Side-chain changes in a minibinder designed against YedF

The target is the sulfurtransferase-like selenium metabolism protein YedF from a Clostridiales bacterium.

Target sequence: MAENNNKQLNGKLSAATVRGSQTLGVLLPEPMLEITPGGRPDPTVILRSERLGEGDLELGSRLMKEFLQALLACPEPPQALLCYHSAVLLALEDSPVQDAMRQLEARGCEILVCASSLAALAGSRQLAAGRSATLAELVERMCKARQTLWP

Starting binder sequence: LTEEQRRDLEEYLEFLFEEAEYNAQNYGKFERYEDAARDPSNSPGDRARYEEVAEGFYDNYEEEQAIIMALIERVEEALAA

In silico complex, binder last:
Amino acid sequence: MAENNNKQLNGKLSAATVRGSQTLGVLLPEPMLEITPGGRPDPTVILRSERLGEGDLELGSRLMKEFLQALLACPEPPQALLCYHSAVLLALEDSPVQDAMRQLEARGCEILVCASSLAALAGSRQLAAGRSATLAELVERMCKARQTLWP
Amino acid sequence: LTEEQRRDLEEYLEFLFEEAEYNAQNYGKFERYEDAARDPSNSPGDRARYEEVAEGFYDNYEEEQAIIMALIERVEEALAA
């Protein structure tokens, strides 16, 4: 996969952004505007399971909760959170992480939840966060993302 | 302006135009949630949630766009000096 190439490209853009923003600050000092060196590192996060990692199920469930809490602690939310397969369970009304998912969405993270996975796994439960989307839309969003993370 | 300063500002300007294009994709978040909020096949509760979320996406887009355009204006001022 080309995920390492994305990091290399962002590093190059970061250098140009740093020089330009520093030069601008010297020539026209301006309070109040945030100048972001290296652009916006707001990745698209893809979740393919309700658990983080394989093996111990209880550990995987705990790590997923901690992962989402750590995302909330970041200064900027991810650009998007794409959920398919059993990851759709995280977005349901009975999810133990529904508050974290709603908070991420409220901070500007777009949450897409695979419709066919919901049909297979959700039963009568409703989404508490995000919106239902086709797998085709999820794939399109993966292809368009500047940067993807697959925890 | 030194030649180095001019080059740095021109590269930054290109970056800022790319960021503005990227932020137009973020406007798409607002549009998609507004479409969902207007879709009568969605329940009234879901439509209300989508409208609230859409409003948040629009506010985020507007804030980011204002910052990018202000920076573009400042860079163009510096290049014109």

All structures here are predictions, and each effect comes from comparing modelled interfaces, not from measurement.

The first trial changes Asp46 to Val in the binder's second helix and is predicted to be harmless. The aspartate only grazes target Gln126, and the valine finds no lasting partner, so little is exchanged at this position. The starting design remains the reference, the best design so far, on which the next trial is built.

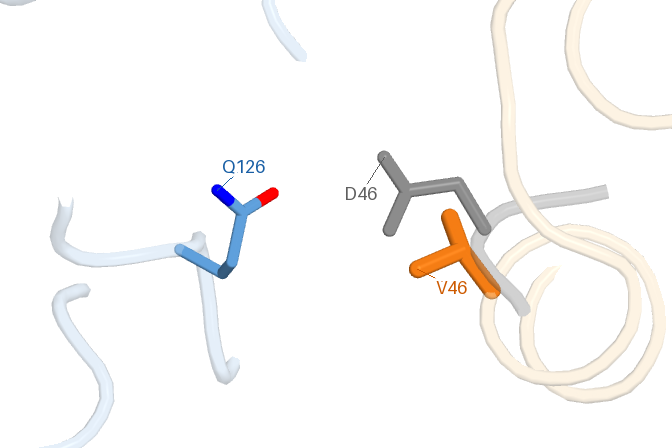
Binder Asp46 to Val near target Gln126, with the old side chain in gray, the new one in orange and target residues in blue. Here and below, any dashes link polar atoms that lie close in one sampled model; the text counts only contacts that most of the models share.

The second trial combines Glu11 to Tyr, Phe17 to Tyr and Arg74 to Glu, which together are predicted to be helpful. Binder position 11 trades a salt bridge with target Arg19 for packing against Ala16, while position 17 stays out of the interface. Glu74 still rests on target Leu24 and Leu28, but lacks the arginine's salt bridge to Glu30 and hydrogen bond to the Leu28 backbone. Binder Phe15 and Glu19 also come to lie against target Ile35. Added nonpolar contact may outweigh the lost polar bonds, although no single change can be credited. All three enter the reference.

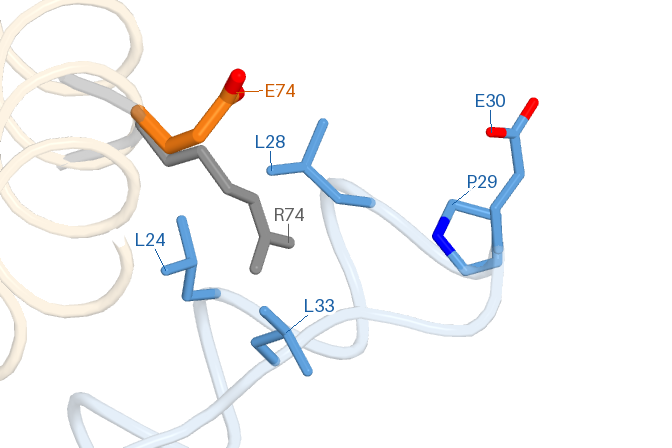
Binder Arg74 to Glu, with target Leu24, Leu28, Glu30 and Leu33.

Tyr12 to Leu, Lys29 to Arg and Leu71 to Asn make up the third trial, and the set is predicted to be very harmful. The binder's Tyr12 ring covers Thr17, Gly20, Ser21 and Leu24 on a target helix, whereas leucine merely brushes Leu28 and Ile35. Arg29 keeps the hydrogen bond to the target's Gln79 backbone but not those to its side chain or the Gly108 backbone. Polar Asn71 meets target Met32 instead of Leu33 and Ile35. The binder shifts, plausibly because both helices lose nonpolar support, and the changes are discarded.

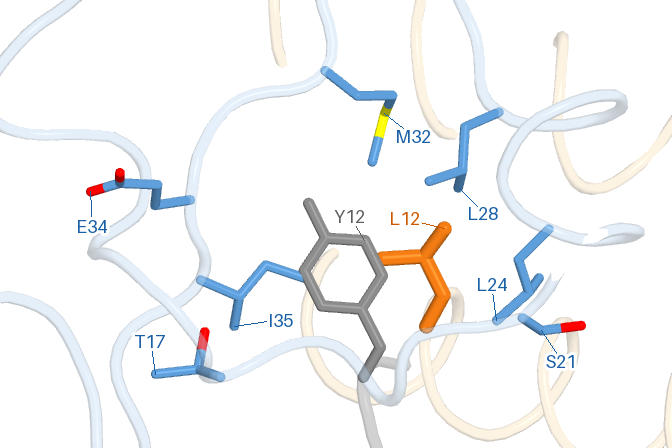
Binder Tyr12 to Leu, with target Thr17, Ser21, Leu24, Leu28 and Ile35.

In the fourth trial, Phe57 to Tyr is predicted to be harmless. The binder's phenylalanine lies over target Gly108 and Cys109. Tyrosine stays on Gly108 and adds a hydrogen bond to the Glu105 backbone, but binder Tyr33 loses its bond to the backbone of target Ile111. Gain and loss may cancel, and the reference keeps Phe57.

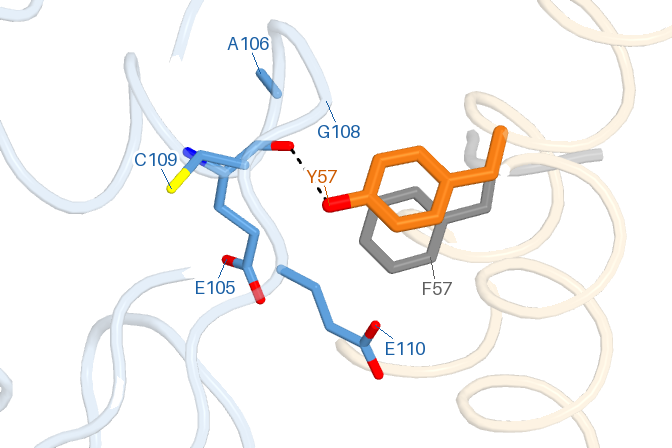
Binder Phe57 to Tyr, with target Glu105, Gly108 and Cys109.

Glu18 to Leu, the fifth trial, is also predicted to be harmless. The glutamate, in the binder's first helix, has no regular partner, and leucine only skims target Asn6. With little to bury itself against, a hydrophobic side chain seems to offer nothing, and it is not adopted.

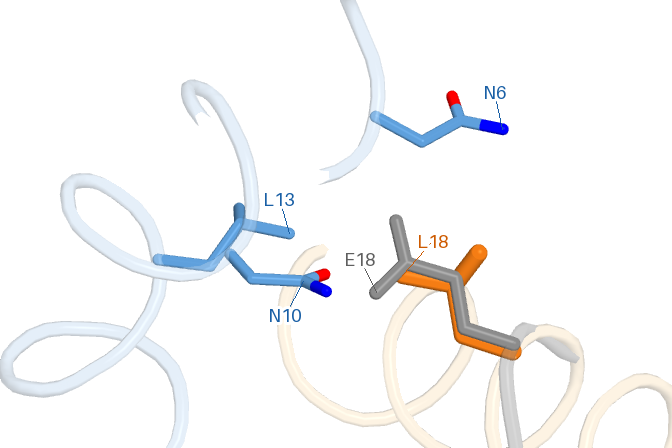
Binder Glu18 to Leu, with target Asn6, Asn10 and Leu13.

The sixth trial brings together Lys29 to His, Ala36 to Leu and Ala78 to Val, with an effect predicted to be harmful. The shorter histidine bonds to target Glu110 but gives up the lysine's hydrogen bonds to Gln79 and Gly108. Binder Tyr33 also loses its bonds to target Glu105 and Ile111. Since positions 36 and 78 remain marginal, near target Arg131 and Leu27 respectively, the disturbed polar network is the likeliest cause, though it is not isolated. The reference stands.

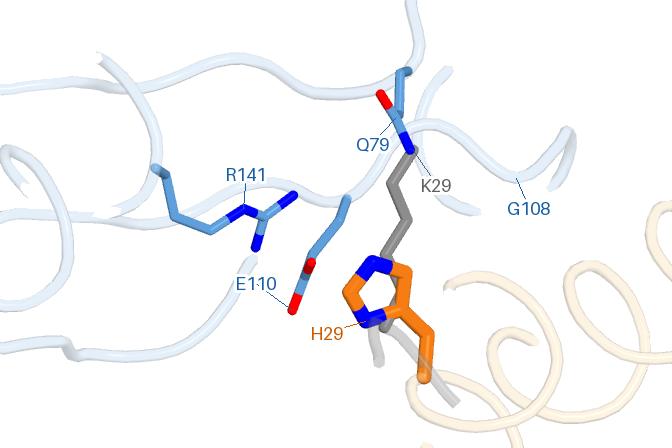
Binder Lys29 to His, with target Gln79, Gly108, Glu110 and Arg141.

Next, Tyr12 to Thr, Asn26 to Asp and Asn60 to Asp are jointly predicted to be harmful. The small threonine hardly reaches target Leu24 and Ile35. The binder shifts again, and its Tyr11 and Phe15 lose packing on the target. Asp26 gains a hydrogen bond to target Gln79, while position 60 stays peripheral, near Gly108. Both replacements of Tyr12 accompany a shift, suggesting that its ring seats the first helix, although neither was made alone. None of the three changes is kept.

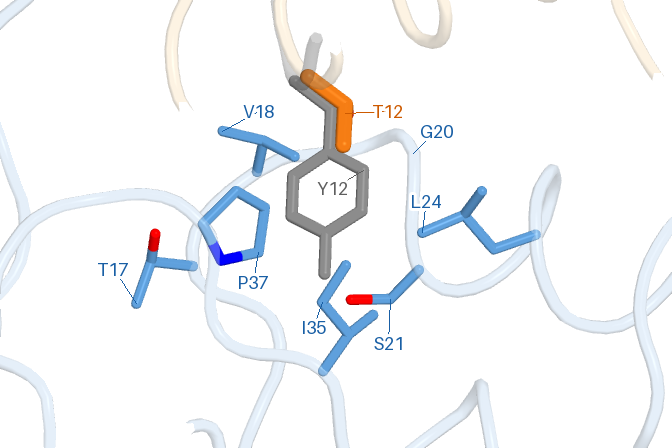
Binder Tyr12 to Thr, with target Thr17, Gly20, Ser21, Leu24 and Ile35.

The eighth trial, Glu19 to Asp, is predicted to be harmless. The binder's glutamate lies against target Ile35 and forms a salt bridge with Arg40, and the shorter aspartate holds neither contact. These interactions therefore appear to contribute little. The reference retains Glu19.

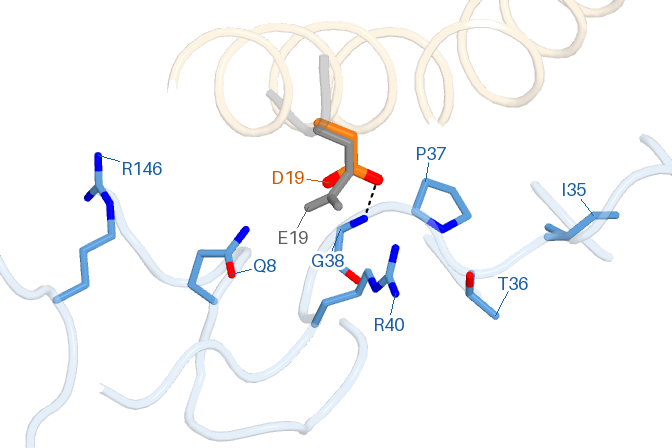
Binder Glu19 to Asp, with target Ile35, Arg40 and Arg146.

Made together in the ninth trial, Glu18 to Ala, Arg32 to Phe and Asn60 to Tyr are predicted to be harmful. Binder Arg32 sits close to the like charges of target Arg131 and Arg141, but it also pairs with Glu110. Phenylalanine rests on Arg131 and cannot form that salt bridge. Ala18 has no partner, and Tyr60 gains contact with target Pro77. Meanwhile, binder Lys29 loses its hydrogen bond to target Gly108, and Tyr33 bonds to Glu110 in place of Glu105 and Ile111. Arg32 may help organize this network, but the combination leaves that uncertain. The set is dropped.

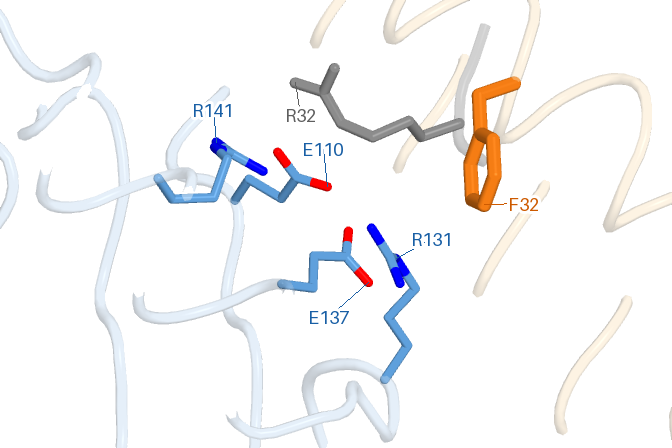
Binder Arg32 to Phe, with target Glu110, Arg131, Glu137 and Arg141.

The tenth trial changes Leu1 to Met at the binder's N-terminus and is predicted to be helpful. Leucine touches target Leu27, whereas methionine has no persistent contact, so the local picture does not explain the gain. Farther away, binder Phe15 reaches target Thr36, Asn26 bonds to Gln79 and Tyr33 meets Glu110, while other contacts, including Glu19's salt bridge to target Arg40, disappear. Met1 is carried into the reference.

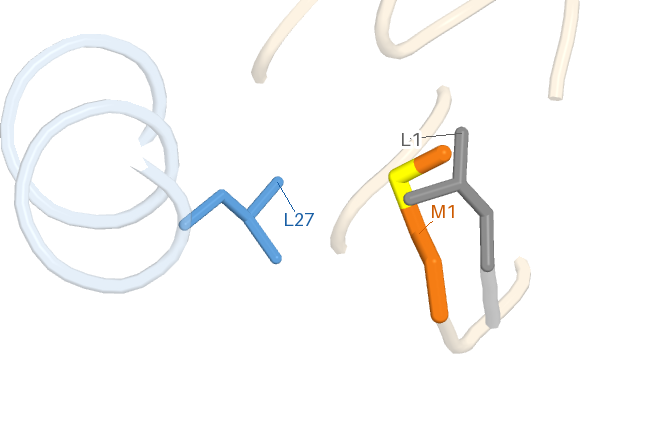
Binder Leu1 to Met, with target Leu27.

Gln5 to Glu, in the eleventh trial, is predicted to be harmful. Both side chains lie against target Thr23, so the main difference is a negative charge with no positive partner to pair with. That charge may be poorly accommodated, and binder Tyr11, Ile67 and Glu74 also lose contact with target Leu13, Leu33 and Leu24, respectively. Gln5 stays.

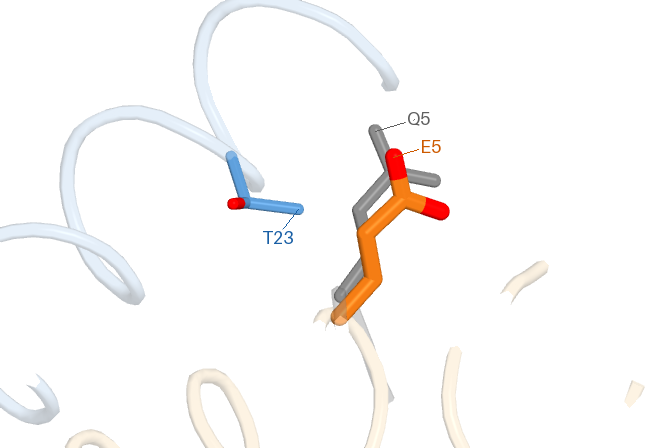
Binder Gln5 to Glu, with target Thr23.

The twelfth trial makes Tyr22 to Leu, a change predicted to be harmful. The tyrosine, in the binder's first helix, lies against target Asp42 and Arg146 and hydrogen-bonds to Asp42. Leucine has neither the flat ring nor the hydroxyl and only grazes Lys12 and Arg146. Binder Glu19, which in this reference pairs with target Arg146, loses that salt bridge too. The site appears to favor a polar aromatic residue, and Tyr22 is retained.

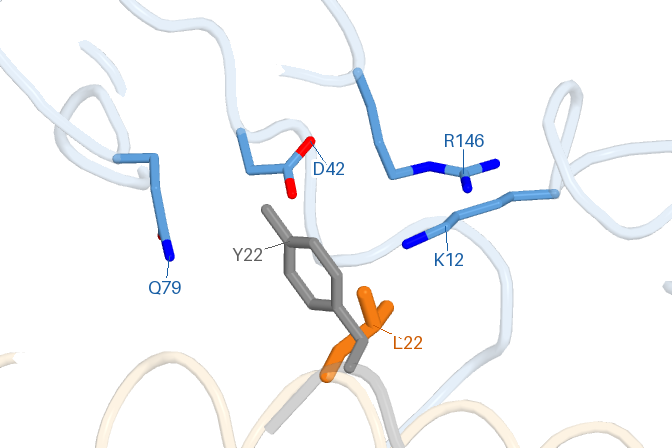
Binder Tyr22 to Leu, with target Lys12, Asp42 and Arg146.

For Glu4 to Leu, the thirteenth trial, the effect is predicted to be harmful. The binder's glutamate is only loosely in touch with target Arg19, and leucine makes no regular contact. A weak attraction to the arginine may be lost, and binder Arg7 now lies near that like charge, but the contacts give no firm explanation. The reference is unchanged.

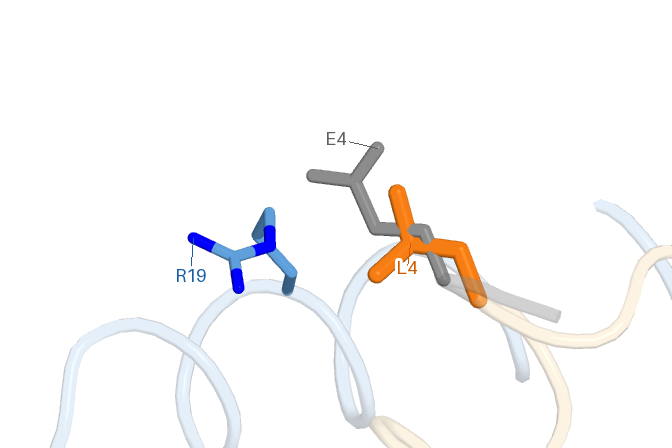
Binder Glu4 to Leu, with target Arg19.

The fourteenth trial changes Asp46 to Asn and is predicted to be helpful. Where aspartate just brushes target Gln126, asparagine hydrogen-bonds to the backbone of Leu127. Binder Tyr50 also gains a bond to the target's Gly130 backbone, and Tyr33 settles against Glu105. Valine removed the same charge earlier without benefit, so the advantage probably comes from the amide, which can donate a hydrogen bond as neither aspartate nor valine can. Asn46 joins the reference.

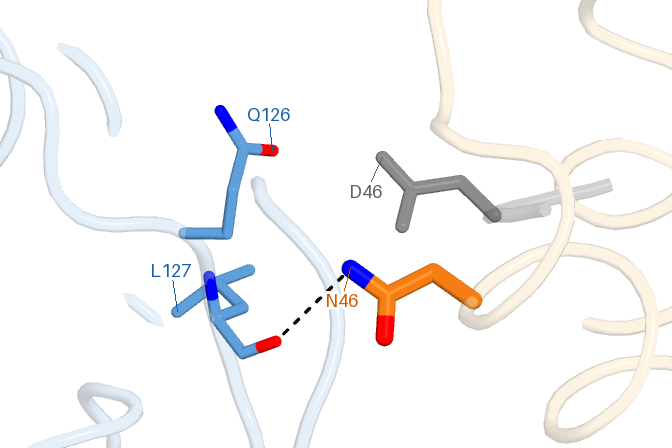
Binder Asp46 to Asn, with target Gln126 and Leu127.

In the fifteenth trial, Glu18 to Trp is predicted to be very harmful. The binder's glutamate now lies at the fringe of target Arg146, while tryptophan reaches Gly38 in a target loop. Leucine was tolerated here in an earlier reference, which suggests a problem of bulk more than of lost charge, although the contacts do not account for so large an effect. Glu18 is kept.

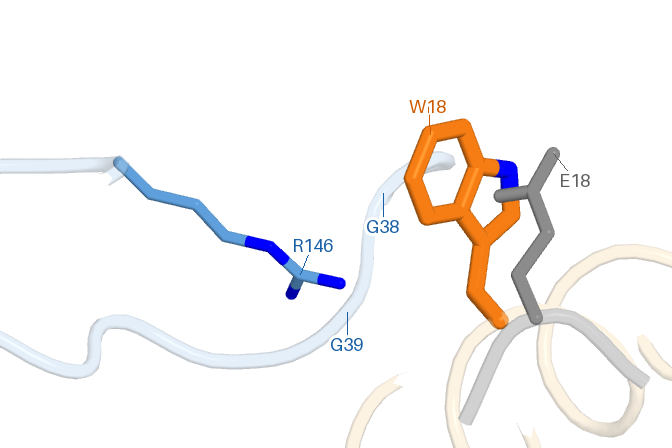
Binder Glu18 to Trp, with target Gly38, Gly39 and Arg146.

Ala70 to Leu, the sixteenth trial, is predicted to be harmless. The alanine, in the binder's second helix, scarcely meets target Met32, and the larger leucine does not turn that proximity into stable packing. The position seems to lie outside the working interface, and the reference stays as it is.

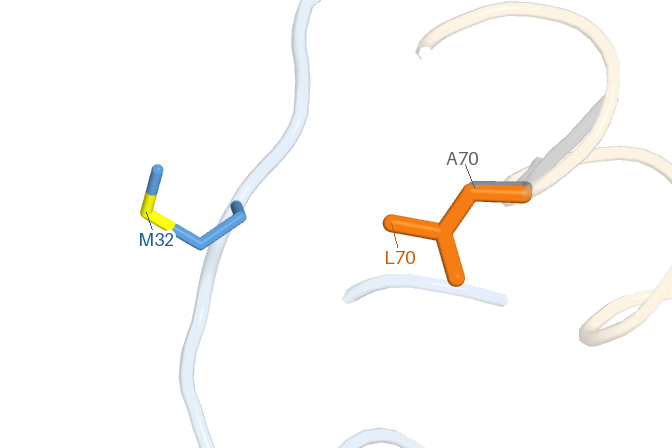
Binder Ala70 to Leu, with target Met32.

The seventeenth trial, Asn26 to Glu, is predicted to be harmful. Binder Asn26 hydrogen-bonds to target Gln79, but glutamate makes only glancing contact, and binder Lys29 loses a bond to Gln79 as well. Aspartate could bond here in an earlier combination, so the extra length may matter more than the charge. Asn26 remains.

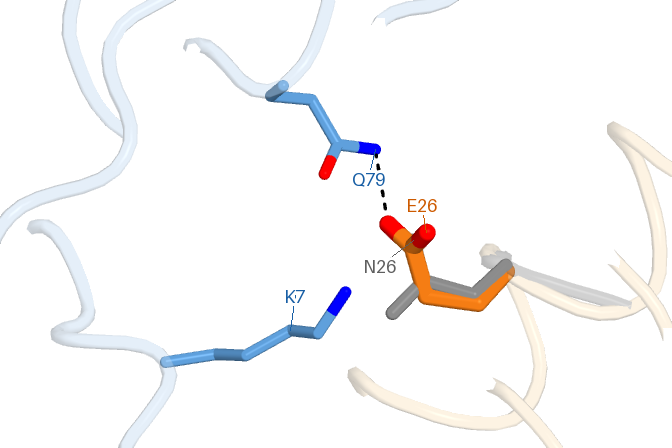
Binder Asn26 to Glu, with target Lys7 and Gln79.

With Tyr22 to Val, the eighteenth trial is predicted to be very harmful. Valine hardly reaches target Asp42 or Arg146 and cannot replace the tyrosine's hydrogen bond. As with leucine, binder Glu19 loses its salt bridge to target Arg146 and Tyr11 leaves target Leu13. Binder Lys29 also loses a bond to target Gln79. The heavier penalty may reflect valine's shorter reach and its branched shape, which suits a helix poorly. The change is rejected.

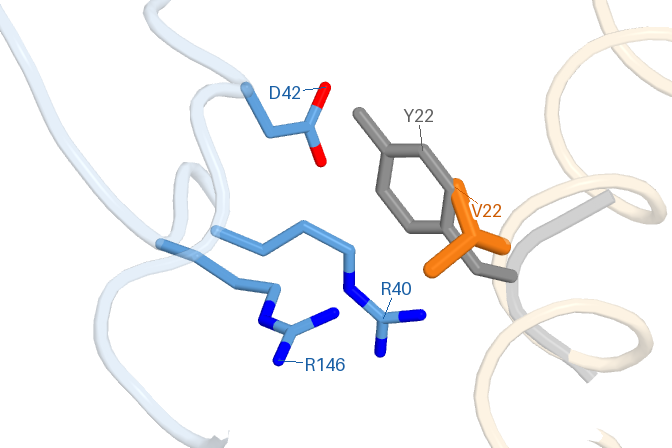
Binder Tyr22 to Val, with the old binder laid onto the new pose and target Arg40, Asp42 and Arg146 shown.

The nineteenth trial introduces Glu19 to Trp, which is predicted to be very harmful. The binder's salt bridge with target Arg146 gives way to ring packing against Thr36 and Pro37, while binder Tyr12 and Phe15 lose their hold on target Ile35. Because aspartate was tolerated earlier without a salt bridge, the likelier cause is a bulky ring disturbing its neighbors' fit to this loop. The reference keeps Glu19.

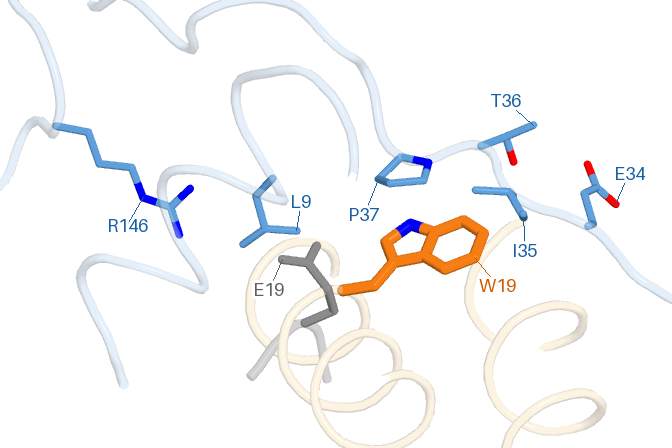
Binder Glu19 to Trp, with target Ile35, Thr36, Pro37 and Arg146.

The best design overall is the reference from the fourteenth trial, carrying Leu1 to Met, Glu11 to Tyr, Phe17 to Tyr, Asp46 to Asn and Arg74 to Glu. It is predicted to be much better than the starting design, and its interface is modelled with confidence.

Final binder sequence: MTEEQRRDLEYYLEFLYEEAEYNAQNYGKFERYEDAARDPSNSPGNRARYEEVAEGFYDNYEEEQAIIMALIEEVEEALAA

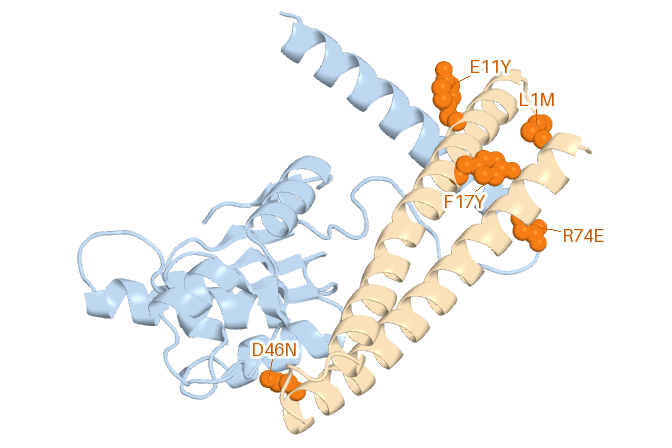
The whole final complex, with the target in pale blue, the binder in pale orange and side chains that differ from the start as orange spheres.

Against this target, the predictions favor aromatic and aliphatic side chains over the helix spanning Leu13 to Leu24 and the following loop through Pro37. Binder Tyr11, Tyr12 and Phe15 supply the rings, supported by Leu9, Ile67, Leu71 and Val75. At one edge, binder Asp8 pairs with target Arg19, and position 5 favors neutral glutamine over glutamate. The clearest single requirement is tyrosine at binder position 22, offering a ring and a hydroxyl to target Asp42 and Arg146.

The rest of the interface favors polar side chains of the appropriate reach. Binder Asn26 and Lys29 engage target Gln79, Arg32 pairs with Glu110, and Tyr33 and Arg49 bond to Glu105, although positions 29 and 32 were changed only in combinations. Binder Asn46, Arg49 and Tyr50 bond to the target backbone from Leu127 to Gly130, and either phenylalanine or tyrosine at position 57 can cover target Gly108.

The predictions disfavor smaller aliphatic residues at binder position 22, tryptophan at 18 or 19, glutamate at 26, leucine at 4 and, less certainly, loss of the ring at 12. Extra hydrophobic bulk at the margins, as at position 70, brings no expected gain in binding.